# Mutating a minibinder against a Lactococcus DUF1934 protein

The target is a DUF1934 domain-containing protein from Lactococcus termiticola, possibly just one domain of it. Its site consists mostly of strands, with a hydrophobic patch bordered by loops and charged side chains.

Target sequence: MLDSKEEELIHNEFDGTFKKLSQGSALNYVNEEGEKVLLKFDESGLSMSRYTAEGALVMRFNRDLETQMKFPGLGPLELLTDQYHLDEARGLLSVHYRLAQKGQAFSSYQLNIHWGEQNV

Starting minibinder, 77 residues: MKKKLSSQEKGRVYLLALREVFKDKPPPFFEFDPNQPFSRSQVFFLRFIMFPFLDSGNKKAIEAYREAKREVYEELQ

A model of the two together, with the target as the first chain:
């Protein structure tokens, strides 16, 4: 369990599929809400896509660049990646990030992903 | 027996959960008009903020989300 700046953590486990790509890696799983999730990542960043009945929602993390998500009729949300650590040999990806609006951060998150094969 | 929630009901779940999560430090996105239905963009906006808490395993946020779902399902009775 990794420390969180906000609260205690609950650990979730999901069955999924890992694939090595020509650039980076991909993970697929189905979350507790029954939604398909696709993670694509490499040394520089992570793209996290959720496929809901209402459409796809994509979050993009980059260790060097701020990213944004736009919502028509609302101001954009800025995604600030504070820490990005990938240890692919151990199957670990740790991302600490904040969401901001108009340059003011209002929320902080720590995403910790561990993948590996179960007993064969 | 649970039924699938509509987009409006999902938006309400997200808003209720986020109000609890941010009760001590409310961000500006709580300026939504309570007398109007949520737009599609508003539902996605709220979800975009809510689900990172779930992905990170934040216990208080997960509890707030589950309680918000319970409240919304009870309103449908």
């Amino acid at each position: 369990m990794l420390d969180s700046k906000e609260e205690e953590l609950i650990h979730n486990e999901f069955d999924g599929t890992f694939k090595k790509l020509s650039q980076g890696s991909a993970l697929n799983y189905v979350n507790e809400e029954g939604e398909k999730v696709l993670l694509k990542f490499d040394e520089s960043g992570l793209s996290m896509s959720r496929y809901t009945a209402e459409g796809a929602l994509v979050m993009r993390f980059n260790r060097d660049l701020e990213t944004q998500m736009k919502f028509p009729g609302l101001g954009p949300l800025e995604l600030l990646t504070d820490q990005y650590h990938l240890d692919e040999a151990r199957g670990l990806l740790s991302v600490h990030y904040r969401l901001a609006q108009k340059g003011q951060a209002f929320s902080s998150y720590q995403l910790n992903i561990h993948w590996g094969e179960q007993n064969v | 027996m649970k039924k699938k929630l509509s987009s409006q009901e999902k938006g309400r779940v997200y808003l209720l959960a986020l109000r609890e999560v941010f009760k001590d430090k409310p961000p500006p996105f709580f300026e939504f008009d309570p007398n109007q239905p949520f737009s599609r963009s508003q539902v996605f906006f709220l979800r975009f903020i809510m689900f990172p808490f779930l992905d990170s395993g934040n216990k208080k946020a997960i509890e707030a989300y589950r309680e918000a779902k319970r409240e919304v399902y009870e309103e449908l009775q």

All structures and effects on binding described here were computed, and none has been tested experimentally.

In the starting model, binder helix 2, which carries positions 40 to 56, laid F44, F45 and F48 against a patch including target L57, M59, F71 and L77. Helices 1 and 3 reached target glutamates. Each step mutated the current lead, initially the starting design, and was compared with it.

## Step 1: F44I/F48W

F44I/F48W was predicted to be neutral and was not kept. Binder I44 held target F71 but lost E54 and G55, while the larger W48 traded target L77 and L99 for V58. The patch seemed to tolerate different hydrophobic shapes.

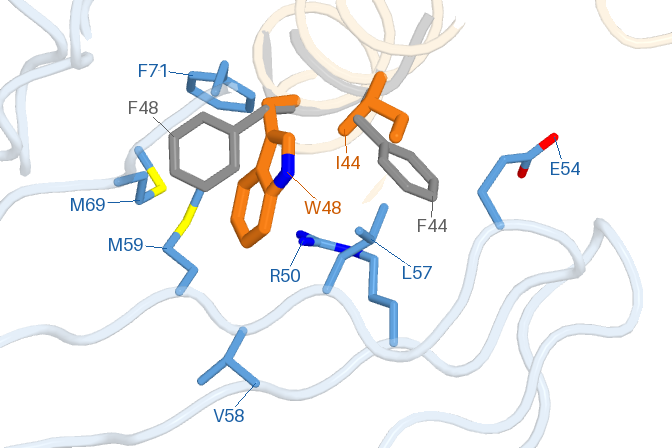
F48W and F44I near target L57, M59 and F71, with old side chains gray, new ones orange and target residues blue. Each close-up shows one of several predicted models, with close polar atoms joined by dashes; some don't hold up in repeat predictions, and the text doesn't count them.

## Step 2: R40E/K69L

R40E/K69L ranked far lower and was discarded. Binder R40 had hydrogen-bonded to the target E54 backbone, and K69 in helix 3 had paired with target E33. Neither replacement made a lasting contact, and the pose shifted. Removing positive charge beside these glutamates was plausibly costly.

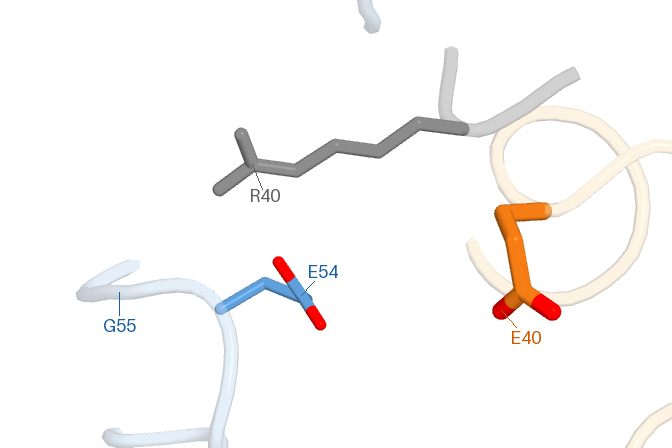
R40E beside target E54 and G55.

## Step 3: D55S/S56K

The calculation strongly disfavored D55S/S56K, so the lead stood. Binder D55 had formed a salt bridge with target R50, while S56 only grazed target L9 and Q110. The variant could not be placed reliably, leaving the cause unclear.

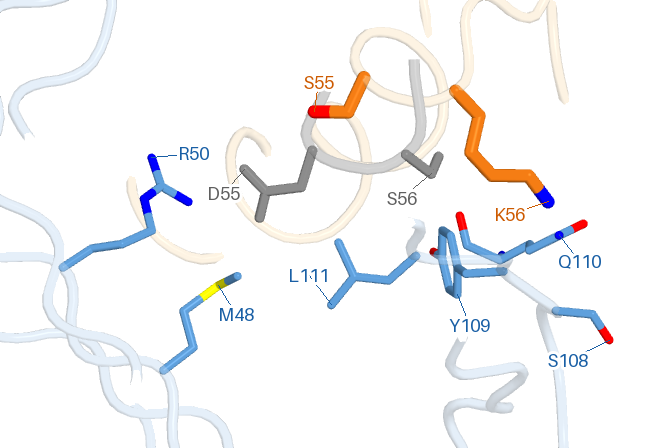
D55S and S56K with target R50, Q110 and L111.

## Step 4: P28E/F44M

With P28E/F44M, computed binding went up, and this became the current lead. Binder M44 kept the phenylalanine's contacts with target E54, G55 and F71 and added L57, perhaps because a flexible chain fits the surface more closely. Binder loop position 28, previously without a stable partner, now brushed target Q101. Neither mutation was tested alone.

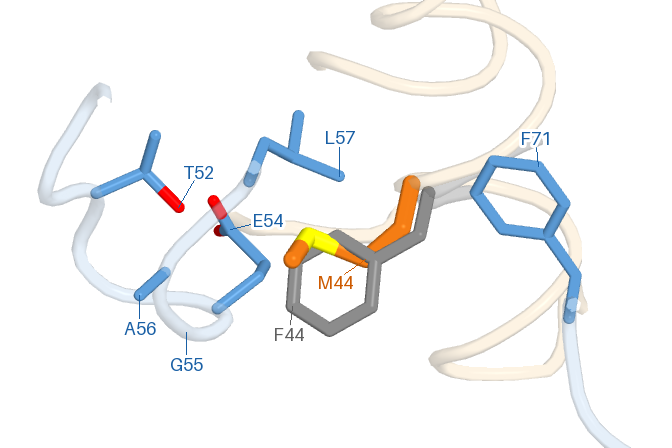
F44M among target E54, G55, L57 and F71.

## Step 5: S41A/M44Y/F53H

S41A/M44Y/F53H was predicted to be strongly deleterious and was dropped. Without a hydroxyl, binder A41 lost the hydrogen bond to the target P72 backbone. Binder Y44 and H53 gained hydrogen bonds to the target's E54 backbone and Y109 respectively, but binder S7 let go of target E54. The new bonds may not have repaid the cost of burying polar groups.

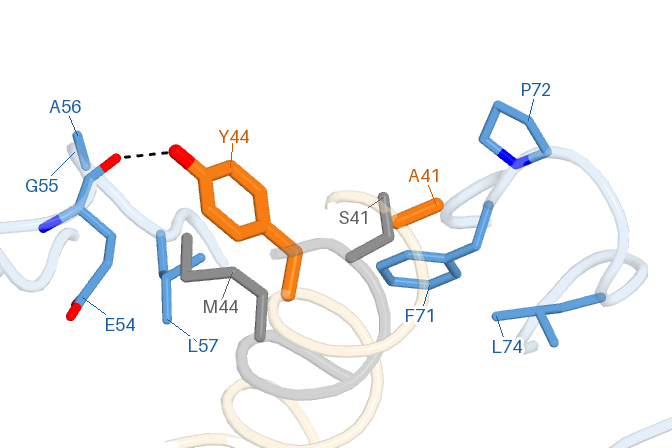
M44Y and S41A near target E54, F71 and P72.

## Step 6: S41R/G57Y

S41R/G57Y ranked far below the lead and was set aside. Binder S41 and loop residue G57 had hydrogen-bonded to the backbones of target P72 and I10. Bulky replacements may crowd such close approaches, but no dependable arrangement emerged to show this.

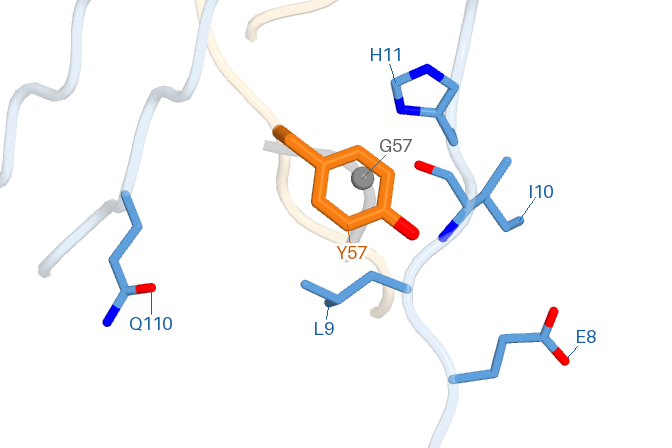
G57Y, overlaid on the earlier design's pose, near target E8, L9 and I10.

## Step 7: F32L/F45L

Computed binding went down with F32L/F45L, which was rejected. Binder loop position 32 lost its contact with target L74, while L45 still met target F71, L74 and L77. Leucine probably covers this edge of the patch less fully than a ring.

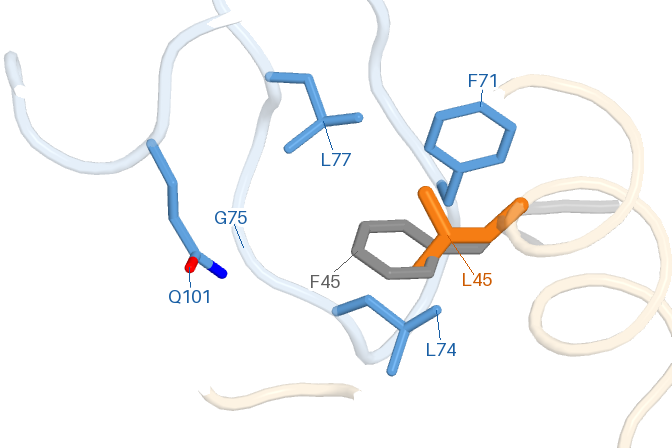
F45L facing target F71, L74 and L77.

## Step 8: F45Y/P52V/L54K

F45Y/P52V/L54K was strongly disfavored by the calculation and went no further. Binder Y45 added a hydrogen bond to target Q101, V52 exchanged target M59 for L99, and position 54 stayed marginal. Binder I49 lost its backbone hydrogen bond to target Y109, and binder K69 its salt bridge, suggesting a wider disturbance.

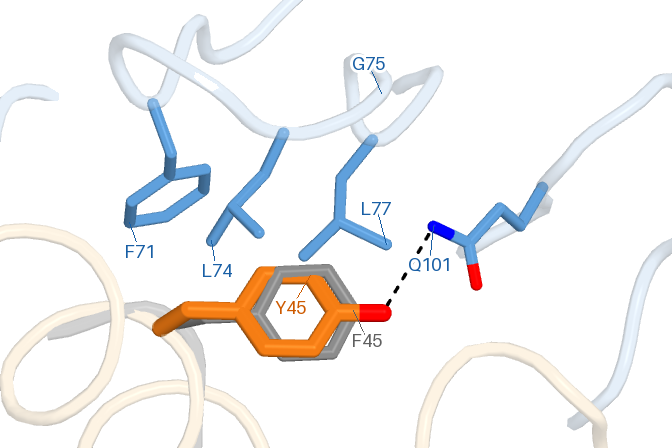
F45Y with target F71, L74, L77 and Q101.

## Step 9: F45M/F53L

F45M/F53L ranked lower, leaving the lead unchanged. Binder M45 retained target F71, L74 and L77, and L53 retained target Y109, but binder Y65 and K69 lost contacts with target E33. Aromatic rings may support this fit better than aliphatic chains.

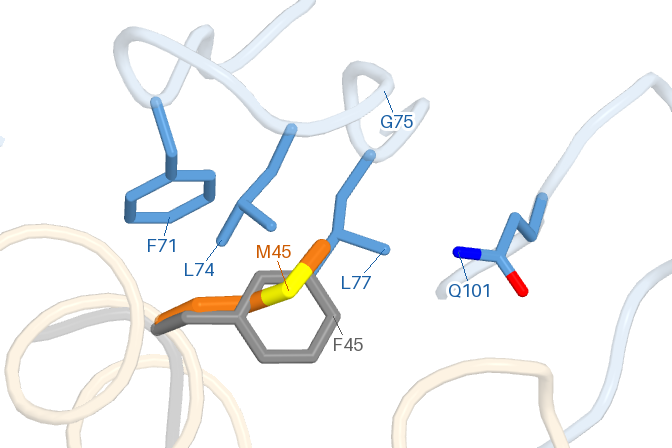
F45M against target F71, L74 and L77.

## Step 10: F48L/F51Y/P52S

F48L/F51Y/P52S was predicted to be beneficial and became the current lead. Binder L48 stayed in the hydrophobic patch, exchanging target L77 for L57, and position 51 moved from target E33 to R50. Binder S52 gave up target M59, kept Y109 and hydrogen-bonded to Y97. Replacing proline may also ease helix strain, although the three contributions were not separated.

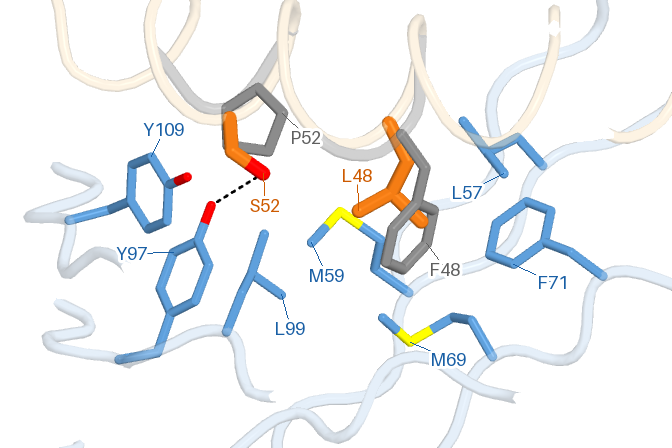
F48L and P52S among target L57, M59, Y97 and Y109.

## Step 11: R40K/F45Y

R40K/F45Y left computed binding about level and was not adopted. Binder K40 lay against target E54 as arginine had, preserving the charge. Binder Y45 kept the ring's packing and hydrogen-bonded to target Q101, a bond that may merely replace one with water.

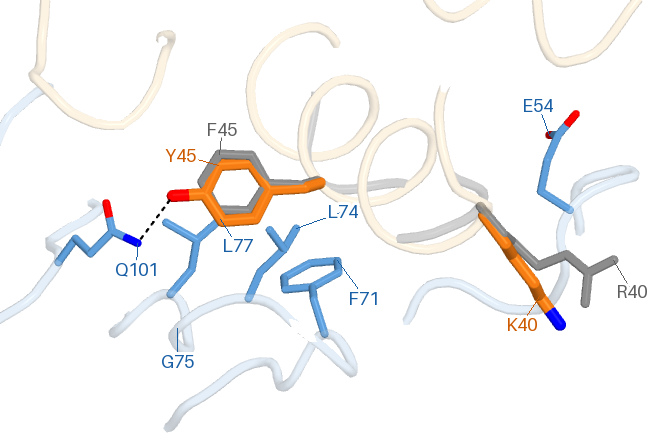
F45Y and R40K with target E54, L74 and Q101.

## Step 12: F29Y/R47E/D55N

The calculation disfavored F29Y/R47E/D55N, and it was dropped. Reversing the charge at binder position 47 replaced a salt bridge to target E54 with one to R50, but probably brought repulsion from target E35 and E54. Binder N55 traded its bridge to target R50 for contact with L111, and loop residue Y29 added target Q101. Binder G57 also lost its backbone bond to target I10.

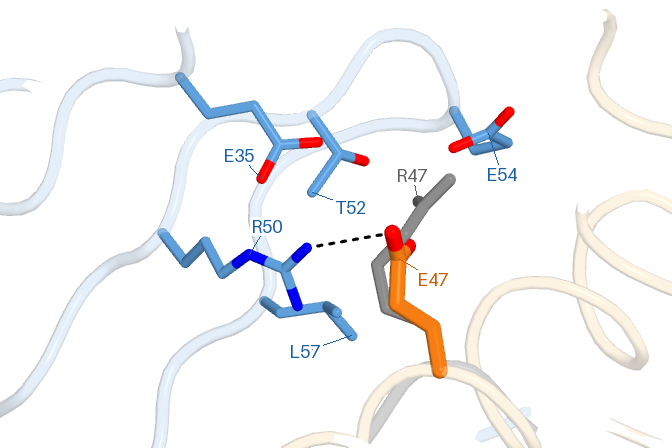
R47E amid target E35, R50 and E54.

## Step 13: P27L/R47S

P27L/R47S ranked higher and took over as the current lead. Binder loop residue L27 rested on target F106, as proline had. Binder S47 gave up target T52, E54 and L57 for hydrogen bonds with R50, which lost its salt bridge to binder D55. A small neutral residue may suit the neighboring target arginine, though L27 could also be responsible.

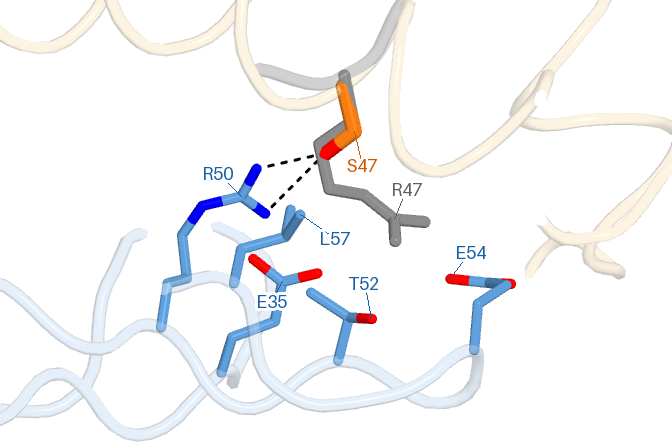
R47S near target R50, T52 and E54.

## Step 14: K10R/V43I

K10R/V43I ranked alongside the lead and was not retained. In helix 1, binder R10 preserved the salt bridge to target E54, and I43 touched that glutamate as valine had. Although binder S7 lost some packing there, the chemistry changed little.

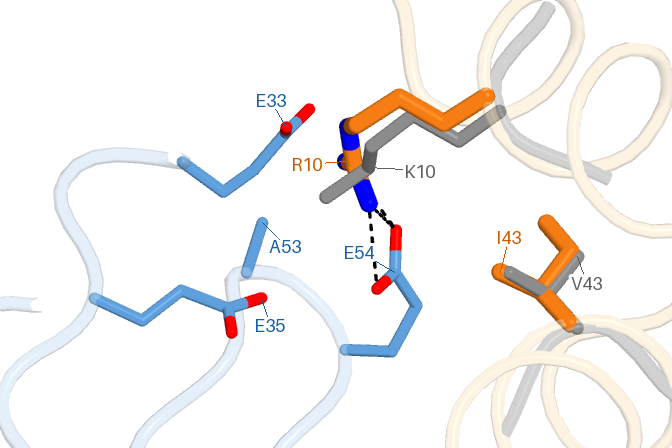
K10R and V43I beside target A53 and E54.

## Step 15: K10R/F45Y

The prediction for K10R/F45Y was neutral, so the lead stayed. Binder R10 maintained the pairing with target E54. Binder Y45 hydrogen-bonded to target Q101 and binder Y51 reached target E33, without evident benefit.

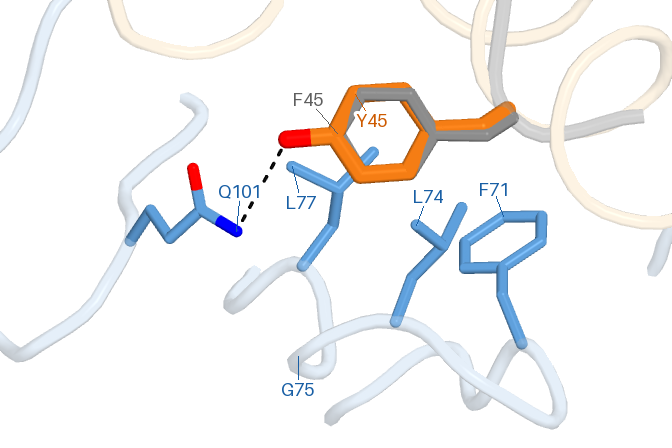
F45Y next to target L74, L77 and Q101.

## Step 16: K10R/R40K/F45Y

Computed binding barely moved with K10R/R40K/F45Y, which was not carried forward. Binder R10 kept its salt bridge, K40 lost arginine's hydrogen bond to the target E54 backbone, and Y45 gained one to target Q101. Conserving the charges and the ring apparently mattered more than these individual bonds.

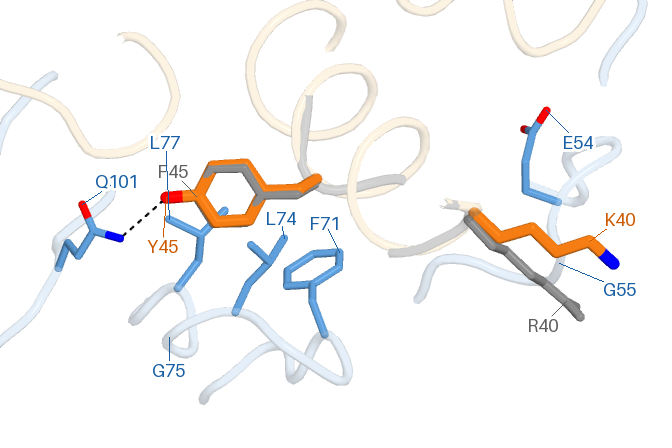
F45Y and R40K near target E54, F71 and Q101.

## Step 17: F45Y/S47M

F45Y/S47M was neither favored nor disfavored, and the lead remained. Binder Y45 again bonded to target Q101, while M47 swapped the hydrogen bonds with target R50 for packing against T52 and L57. One kind of contact may have offset the other.

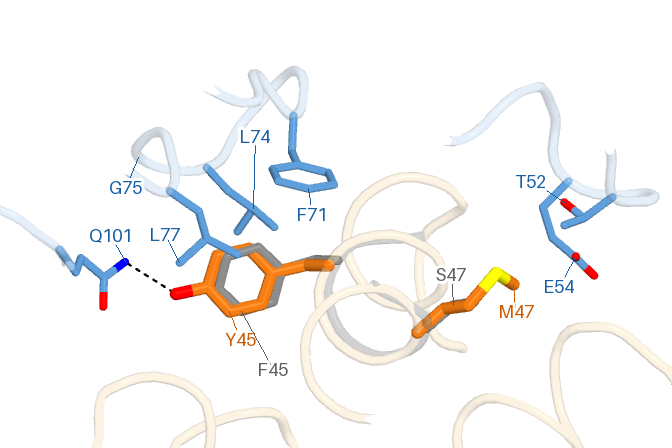
F45Y and S47M with target T52, L57 and Q101.

## Step 18: R40K/S47R/S52P

R40K/S47R/S52P ranked far lower and was rejected. Binder K40 only skimmed target E54, R47 left target R50 to pair with E35, and P52 lost the hydrogen bond to target Y97. Since K40 had been tolerated twice, the reversions at 47 and 52 were the likelier cause.

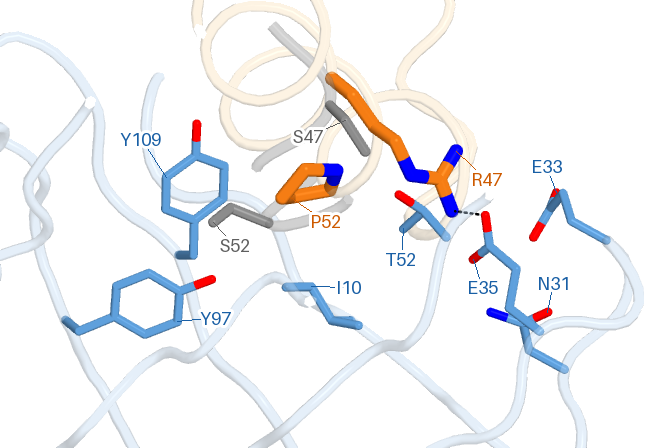
S52P and S47R among target E35, T52, Y97 and Y109.

## The resulting design

The best design came from step 13 and ranked far higher than the start, carrying P27L/P28E/F44M/R47S/F48L/F51Y/P52S. Its interface was predicted with confidence and included a hydrogen bond from binder E28 to target Q101.

Final sequence: MKKKLSSQEKGRVYLLALREVFKDKPLEFFEFDPNQPFSRSQVMFLSLIMYSFLDSGNKKAIEAYREAKREVYEELQ

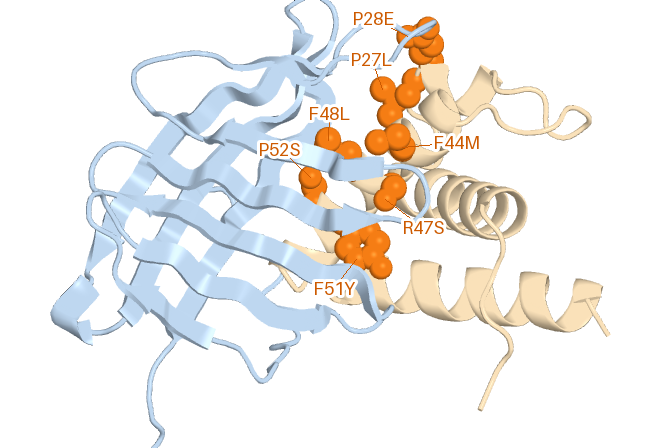
The final complex, with the target pale blue, the binder pale orange and side chains that differ from the start as orange spheres.

## What this target wants from a binder

The predictions favor a hydrophobic face on helix 2, with methionine at 44, phenylalanine or tyrosine at 45 and leucine at 48 covering the patch around target F71. Binder F32 and F53 extend that cover to target L74 and Y109, and L27 meets target F106. Around it, they favor serines at binder 41 and 52 for hydrogen bonds to target P72 and Y97, an uncharged serine or methionine at 47, and Y51 against target R50. Binder glycine 57 lies backbone to backbone with target I10, and positive charges at binder 10, 40 and 69 face target E54 and E33.

The calculations argue against glutamate at binder 40 or 47, bulk at 41 and 57, proline at 52, and replacing the rings at 32, 45 and 53 with aliphatic chains. Because every step combined mutations, each single-position preference remains an inference.